Side chains at the interface of a minibinder and an MrfA-like protein

The surface this binder covers is an exposed strand edge, with neighboring strands, loops and helices, on a bacterial MrfA-like Zn-binding domain-containing protein. The binder is a miniprotein of 68 residues. All structures and outcomes here come from computer prediction, not from measurement.

Target sequence: MSVISLPDRNETLRDAVETVWYFIGEVEDVGELKYERKKAKVHTVLDGINDDEVFAEVKVRRGQSAETSKSIKHAEMETLIASKDELGDDKPDGNFFARNLPRDCWDAPWMSQVERVVLVHRLREVMAQAGFTRFEAVSPDIDGELEMGVQRAALAREITWLPAIEKRGEGIFIQFRKDAVEQWASRQDLIARGTRLLAGYEAWKGEYSGAHKKVVEAGGLLPYVLFHSFSHLLVTAVSLECGYPASSIRERIYTIPDVGYGILLYTGTSDAEGTLGGLVQVGRRIHEHIHNALEMGELCSNDSVCAQHEPANQHERRFLHGAACHGCLLISETYCEQHNEFLDRALVVPTVDHLGIEFFSLRGS

Starting binder: GDPVAGYELLKTLSNDDIRAEIRRDPKTGLNVAVFRDKKTGQILLVIQMMDKTDPSEVALLARLILNS

This is the structural model for those sequences.
């Protein structure tokens, strides 16, 4: 269970709204807000802030709307994609600092689906650890997500204490073109594949009826399987090419249909910080590593079986997978956010079965 | 007693049933998130930071737990 510490965009927005409250506190729609923003005092204070965001904050401050019910990843993604060239402050003990890598540094034919590459020079992650309470690991629900929240502990006579730590590291954020993902996902063959993946997910939930896990945002399953699979290929390529242990890198997959699509690869241990060049330096050549990841993904040593695996195939008893096995996509579960579930190599690259459903192309398209 | 009674209260979050208190231990400077039953005040869970982490980051983690 973890959160990434990002700059608090809402604090800045709330401060700006408070500063000009006299002018905008009673606006009833965006049109009235736009009128008030023409005034010099208001325009200067609100510069660079979207009208819809300002109006939403006005409603929150008046008590006409809840502050936010968005998931943590939804809020993180909104902050990551809202940055122009830089995000955060380049301060010695700061929480977060990231800078866009200019397109001419990474653009290539196989990068046509990528919107931005962002080098994260400093990030902090706060995570609660399982197994704190005594001498053994806690249930799988704590390792992935607190499914019951605090309700699991409500029956205990003793107070449950869980340790949490802050980790410091570097990262690479890759944002994908929203239009490209949505055009791809809207094809009939992809809708059919997504339906089979969803059927597998629902069957998996049915078999574990007492241990429901909320794994994927509504409507995000197919893109999630795509980018989760791509992330595993990329981590493997980076590990092989740069001497980074795959276990030292963590993934965070963002598939938020209303907002956008991206992946964050970041360091998860102090050992990665002290072994070879930083993950940011790897990120300066990310297009080369992506090329190699896509090339490596085209073949699996078990392809007579692996490439043919269908989602929801009960004979194979792998309801959450398409083309995935230990020979291609499975990595250390300690650093995979979903315990090596929700993987399908056929969505990423062409496989020997030639399904034609891949999102990426080494030749560009 | 209450093992966190002497901790400085920094922020409160809640859902319908649970109140989460972000507190600072004055002896160590370390923060905690304390989850209480709203009706009884009984502590159900404590998330103990093992390092100096900004209270706003601890509050984000607490919000995740409350909303799950």
């Amino acid at each position: 269970m973890s959160v990434i510490s990002l700059p608090d965009r809402n604090e800045t927005l709330r401060d700006a709204v408070e500063t000009v409250w006299y002018f905008i506190g009673e606006v009833e729609d965006v049109g009235e807000l736009k009128y008030e923003r023409k005034k010099a005092k208001v325009h200067t204070v609100l510069d660079g802030i979207n009208d819809d965001e300002v109006f939403a904050e006005v409603k929150v401050r008046r008590g006409q709307s809840a502050e936010t019910s968005k998931s943590i990843k939804h809020a993180e993604m909104e902050t990551l994609i809202a940055s122009k060239d830089e995000l955060g402050d380049d301060k010695p003990d700061g929480n977060f600092f990231a800078r866009n890598l200019p397109r001419d540094c990474w653009d290539a034919p196989w990068m046509s689906q990528v919107e931005r590459v962002v080098l994260v020079h400093r990030l902090r992650e706060v995570m609660a650890q399982a197994g704190f309470t005594r001498f053994e690991a806690v249930s799988p629900d704590i390792d992935g997500e607190l499914e019951m929240g605090v309700q699991r502990a409500a029956l205990a006579r003793e107070i449950t204490w869980l340790p949490a730590i802050e980790k410091r590291g570097e990262g690479i954020f890759i944002q994908f073109r929203k239009d490209a993902v949505e055009q791809w996902a809207s094809r009939q063959d992809l809708i059919a594949r997504g339906t089979r993946l969803l059927a597998g997910y629902e069957a998996w939930k049915g078999e574990y009826s007492g241990a429901h896990k909320k794994v994927v945002e509504a409507g995000g399953l197919l893109p999630y399987v795509l980018f989760h699979s791509f992330s595993h290929l990329l981590v493997t390529a980076v590990s092989l090419e740069c001497g980074y242990p795959a276990s030292s890198i963590r993934e965070r997959i963002y598939t938020i249909p209303d907002v956008g699509y991206g992946i964050l690869l970041y360091t998860g241990t102090s050992d990665a910080e002290g072994t070879l060049g930083g993950l940011v330096q790897v990120g300066r050549r990310i297009h080369e590593h992506i090329h190699n990841a896509l090339e490596m993904g085209e073949l699996c040593s078990n392809d007579s079986v692996c490439a043919q695996h269908e989602p929801a195939n009960q004979h194979e008893r792998r309801f959450l997978h398409g083309a995935a096995c230990h020979g291609c996509l499975l990595i250390s579960e300690t650093y995979c956010e979903q315990h090596n579930e929700f993987l399908d190599r056929a969505l990423v690259v062409p496989t020997v079965d030639h399904l034609g459903i891949e999102f990426f192309s080494l030749r560009g398209s | 007693g209450d093992p966190v009674a002497g901790y400085e209260l920094l922020k409160t979050l809640s859902n319908d049933d649970i109140r989460a208190e972000i507190r600072r231990d004055p002896k160590t400077g370390l923060n905690v998130a304390v989850f209480r039953d709203k009706k009884t005040g009984q502590i159900l869970l404590v998330i103990q930071m093992m390092d100096k982490t900004d209270p706003s980051e601890v509050a984000l983690l607490a919000r995740l737990i409350l909303n799950s």

In the starting model, the binder's fourth strand pairs with target residues T160 to A164 through backbone hydrogen bonds, and its helix lies across the target's N-terminal residues. Each variant is built on and compared with the current lead, initially this starting design.

The first variant is I47S, in the fourth strand, where isoleucine rests against target L162. Predicted affinity falls sharply. The binder has no reliable placement, so new contacts cannot be read, but small, polar serine probably leaves a hole in nonpolar packing.

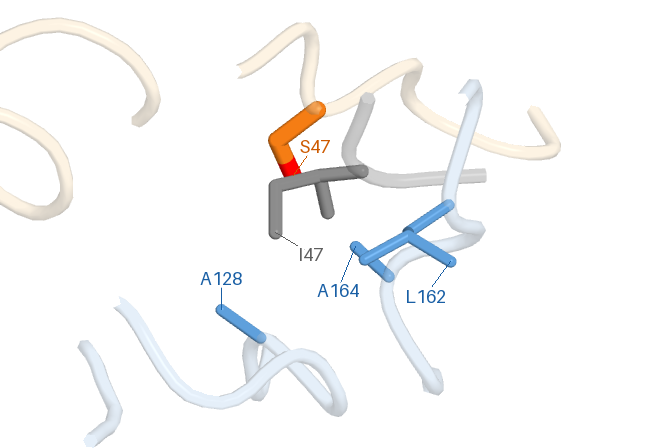
I47S near target A128, L162 and A164, with the old side chain gray, the new one orange and target residues blue. The close-ups each come from a single predicted structure, whose polar contacts are dashed; the discussion ignores those that don't recur across predictions.

Next come L44V, L45M and V46K in the same strand. Binder L44 grazes target V150 and T160, L45 lies against T160 and L162, and V46 touches W161 while bonding to the target backbone. The trio is predicted to impair binding, and the pose becomes uncertain. Replacing valine, a good strand former, with charged lysine may contribute, though that change is not isolated.

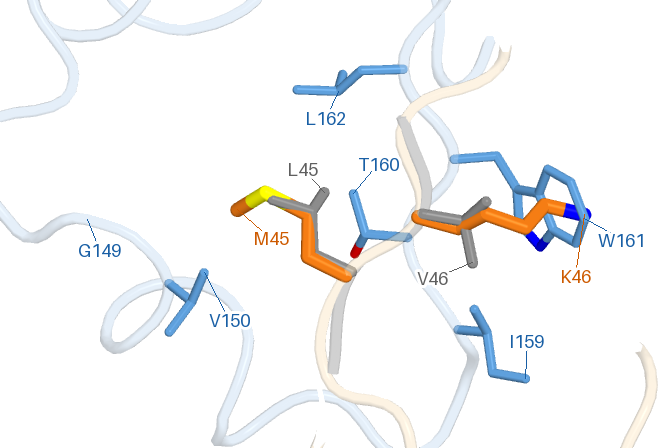
V46K and L45M overlaid on the earlier pose, near target T160, W161 and L162.

F35V changes a third-strand residue with no consistent target contact. Predicted affinity holds about level. Valine makes no lasting contact either, and the model apparently tolerates losing contacts elsewhere, between binder P3, I18 and I47 and target W161, V150 and L162, respectively. The substitution is not kept.

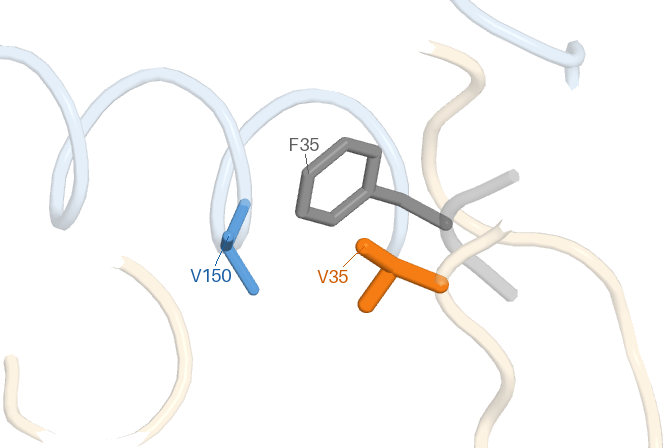
F35V, shown with target V150.

In the binder's helix, L61M replaces a leucine that touches target M1. Predicted affinity drops steeply, leaving no dependable pose. Both side chains are hydrophobic, so leucine's branched shape may matter here.

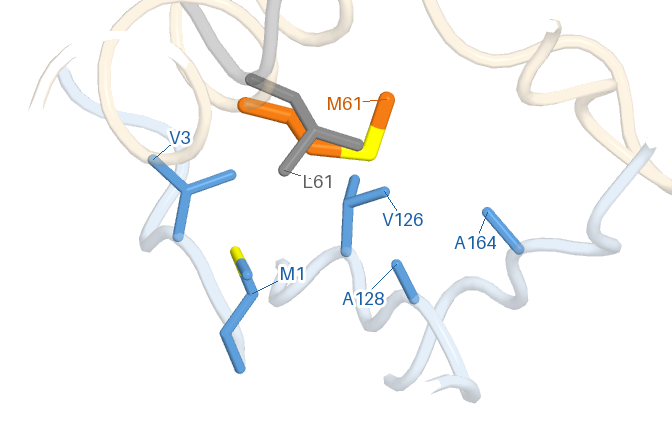
L61M among target M1, V3, V126, A128 and A164.

P3K, V46W and Q48V alter binder residues that all touch target W161, with P3 also reaching target I159. Together they are predicted to impair binding severely. No clear arrangement emerges; the changes in bulk and charge may spoil the fit around the target tryptophan, but none can be blamed alone.

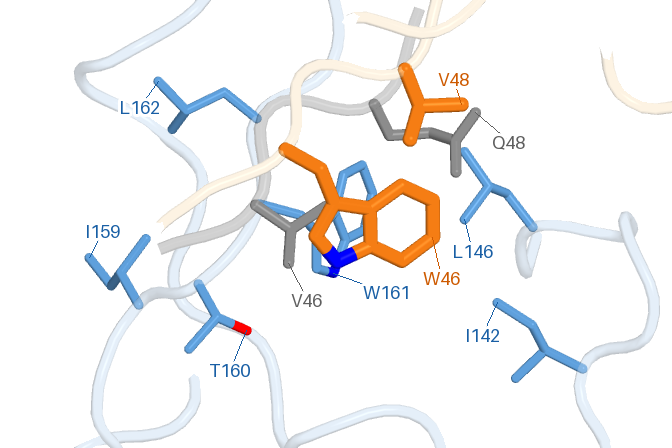
V46W and Q48V near target I159, T160, W161 and L162.

L64S shortens a helix residue nestled against target M1, V3 and I72. Predicted affinity falls. Serine keeps M1 and I72 but loses V3, while binder V4, I47 and L61 pick up target W161, A128 and S2, respectively. Those gains apparently cannot make up for a side chain too small to cover this patch.

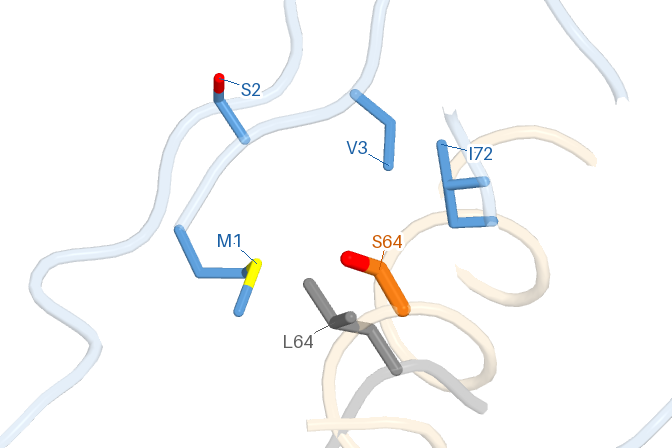
L64S beside target M1, S2, V3 and I72.

Another variant combines I47K, L64Y and S68Y. Binder I47 meets target L162, L64 covers the patch just described, and S68 hydrogen-bonds to the backbone of target L146. The result is a large fall in predicted affinity, with no trustworthy pose. A charge at position 47 or crowding by the tyrosines could be responsible.

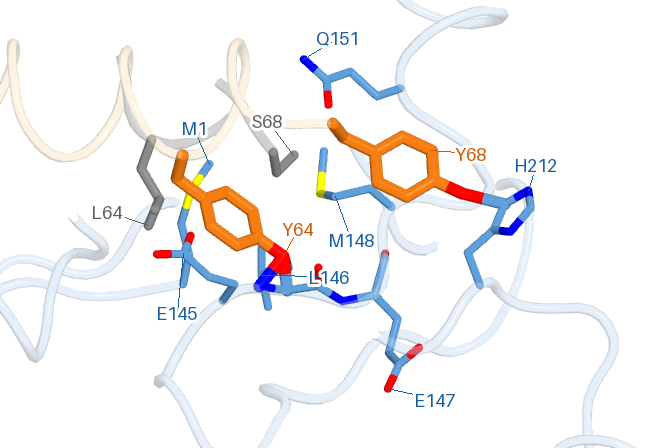
L64Y and S68Y near target M1, E145, L146 and E147.

M50Q, E57A and L64H also come together. Binder M50, in the loop after the fourth strand, touches target P163 and I165 and bonds to the A164 backbone. In the helix, E57 hydrogen-bonds to target S5 and N95, touches V126 and sits near E166, while L64 covers M1, V3 and I72. Predicted affinity rises, and this becomes the current lead.

Binder Q50 preserves the methionine's contacts, A57 only brushes target S5 and V126, and H64 retains target I72. Binder L61 and I65 gain target V3 and M1, respectively, and binder K11 forms a salt bridge with target E11. Relief of repulsion between binder E57 and target E166 is a plausible reason, although the substitutions are not tested separately.

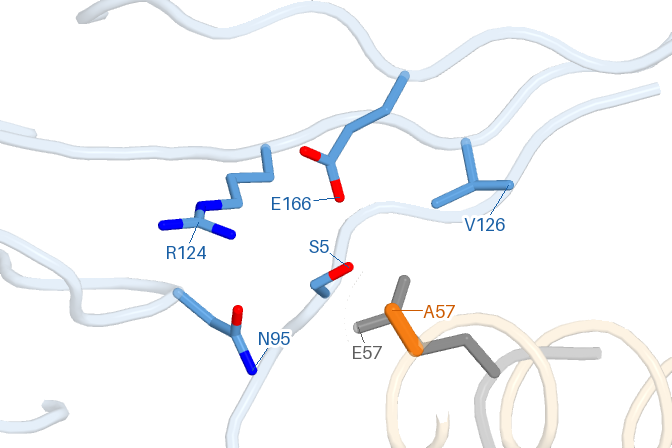
E57A among target S5, N95, R124, V126 and E166.

On this new background, M49N replaces a fourth-strand methionine lying against target V126, A164 and I165. It is predicted to impair binding greatly, and the binder's position is unresolved. Shorter, polar asparagine is probably a poor match for these nonpolar neighbors.

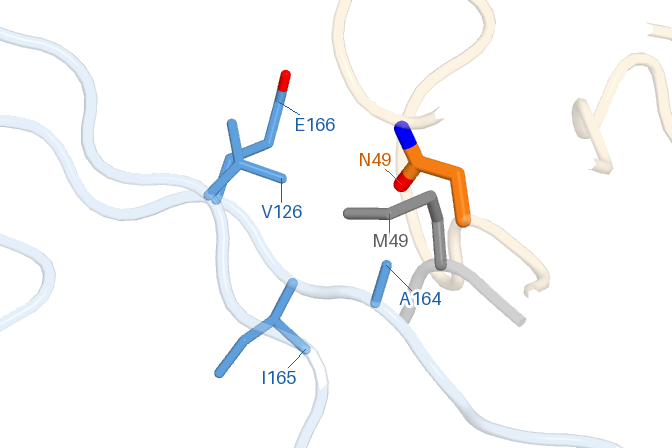
M49N beside target V126, A164, I165 and E166.

M49V, T53H and N67W change that same methionine, a loop threonine touching target E166, and a helix asparagine skimming target S69 and K70. Predicted affinity falls far below that of the current lead. Without a settled pose the cause is unclear, though valine may lack methionine's reach.

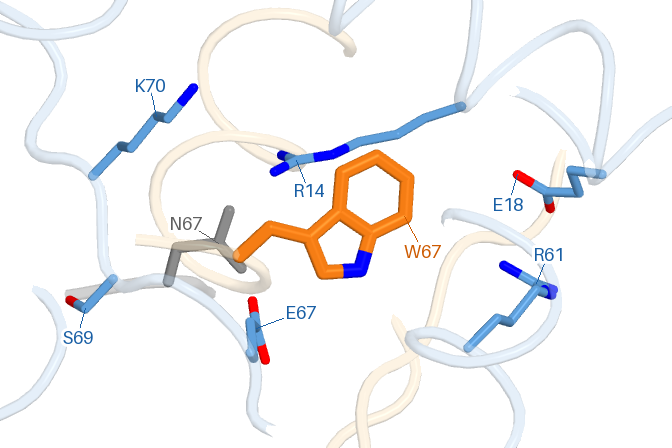
N67W near target R14, E18, R61, S69 and K70.

The next set is Q48S, M49W and I65V. Binder Q48 pairs with the backbone of target L162 and A164, M49 occupies its nonpolar patch, and I65 now touches target M1. Predicted affinity falls heavily, and the binder cannot be placed with confidence. Tryptophan may be too bulky at position 49, but the other substitutions could matter too.

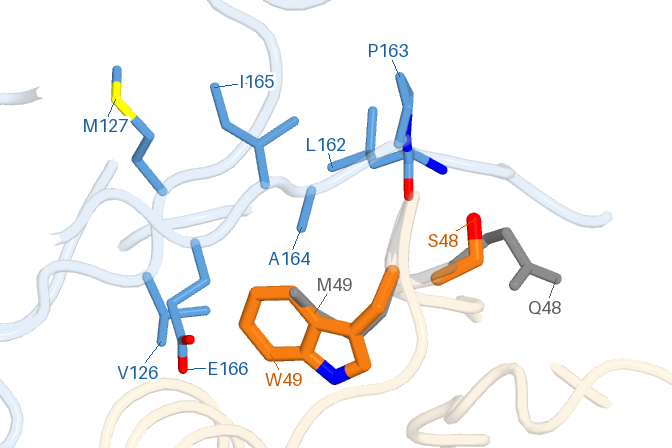
Q48S and M49W overlaid on the earlier pose, near target V126, L162, A164 and I165.

I47G removes a side chain that, in the current lead, only lightly contacts target L162 and A164. This is predicted to impair binding severely, with no reliable pose. Such light contacts do not explain the loss. Since serine also fares badly here, isoleucine may help hold the binder's strand in shape.

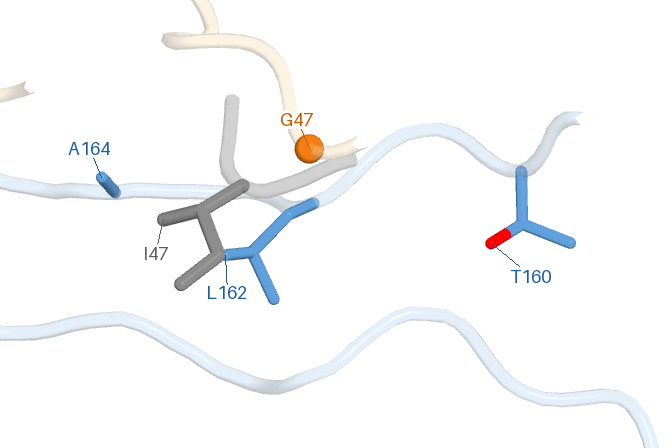
I47G near target T160, L162 and A164.

Q50V revisits the loop residue that rests on target P163 and I165. Predicted affinity rises, making this the current lead. Valine keeps those contacts and the backbone bond to target A164, and adds packing against R134 and A164. The pose shifts: binder V4 meets target W161, S56 hydrogen-bonds to target R124, and A57 settles against target V126. The binder's K11 salt bridge and its D51 bond to the target E166 backbone disappear. A compact, beta-branched side chain may suit the end of the paired strand better than glutamine.

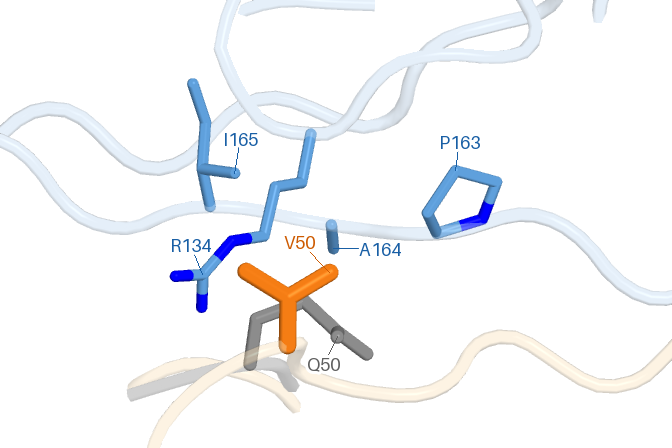
Q50V beside target R134, P163, A164 and I165.

N15R, D51K and T53S alter the binder's first strand and the loop before its helix. N15 has no regular target partner, D51 forms a salt bridge with target R134, and T53 touches target E166. The combination is predicted to improve binding and is carried forward. The new contacts are all faint: R15 with target V60, T68 and S69, K51 with target S270, and S53 with target E166. They do not account for the gain, especially with a salt bridge lost.

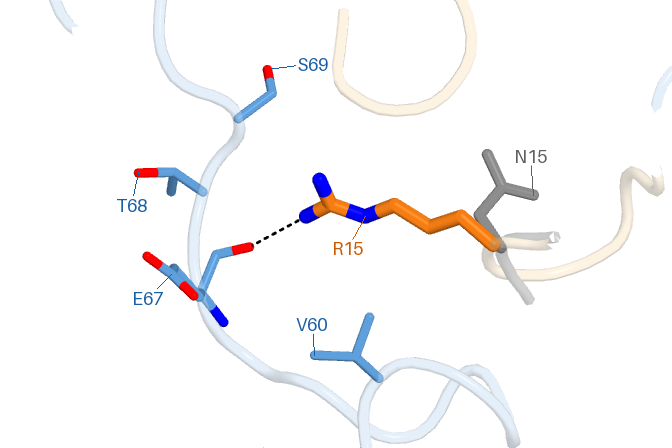
N15R with the binders superimposed, near target V60, E67, T68 and S69.

That variant is the best overall, with a confidently modelled interface and predicted affinity far above the starting design's. Relative to the start, it carries N15R, M50V, D51K, T53S, E57A and L64H.

Final binder: GDPVAGYELLKTLSRDDIRAEIRRDPKTGLNVAVFRDKKTGQILLVIQMVKKSDPSAVALLARHILNS

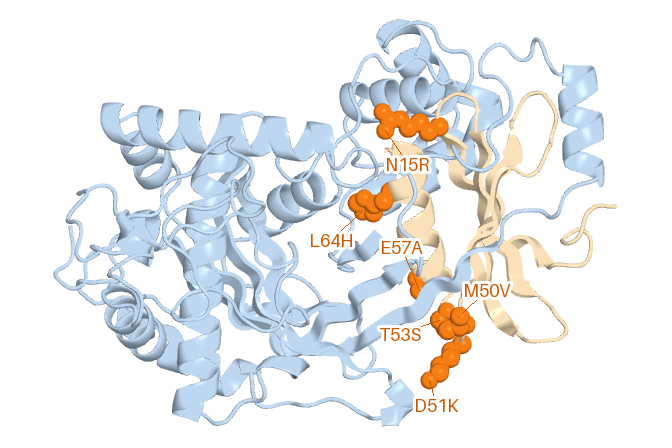
The whole final complex, with the target pale blue, the binder pale orange and side chains that differ from the start as orange spheres.

Against this target, the predictions favor a binder whose backbone at positions 46, 48 and 50 pairs with target T160, L162 and A164. Around that pairing they favor isoleucine at binder position 47, methionine at 49 reaching target V126, and valine at 50 against target P163 and I165. Binder P3, V4, V46 and Q48 surround target W161.

In the binder's helix, the favored pattern is leucine at 61 against target M1, a residue larger than serine at 64 against target V3 and I72, and probably a small, uncharged one at 57. The final model also has salt bridges from binder K11 and R63 to target D15 and D8, respectively, though no variant tests them. The predictions argue against serine or glycine at 47, asparagine at 49 and methionine at 61, and against remodelling several neighbors of target W161 at once.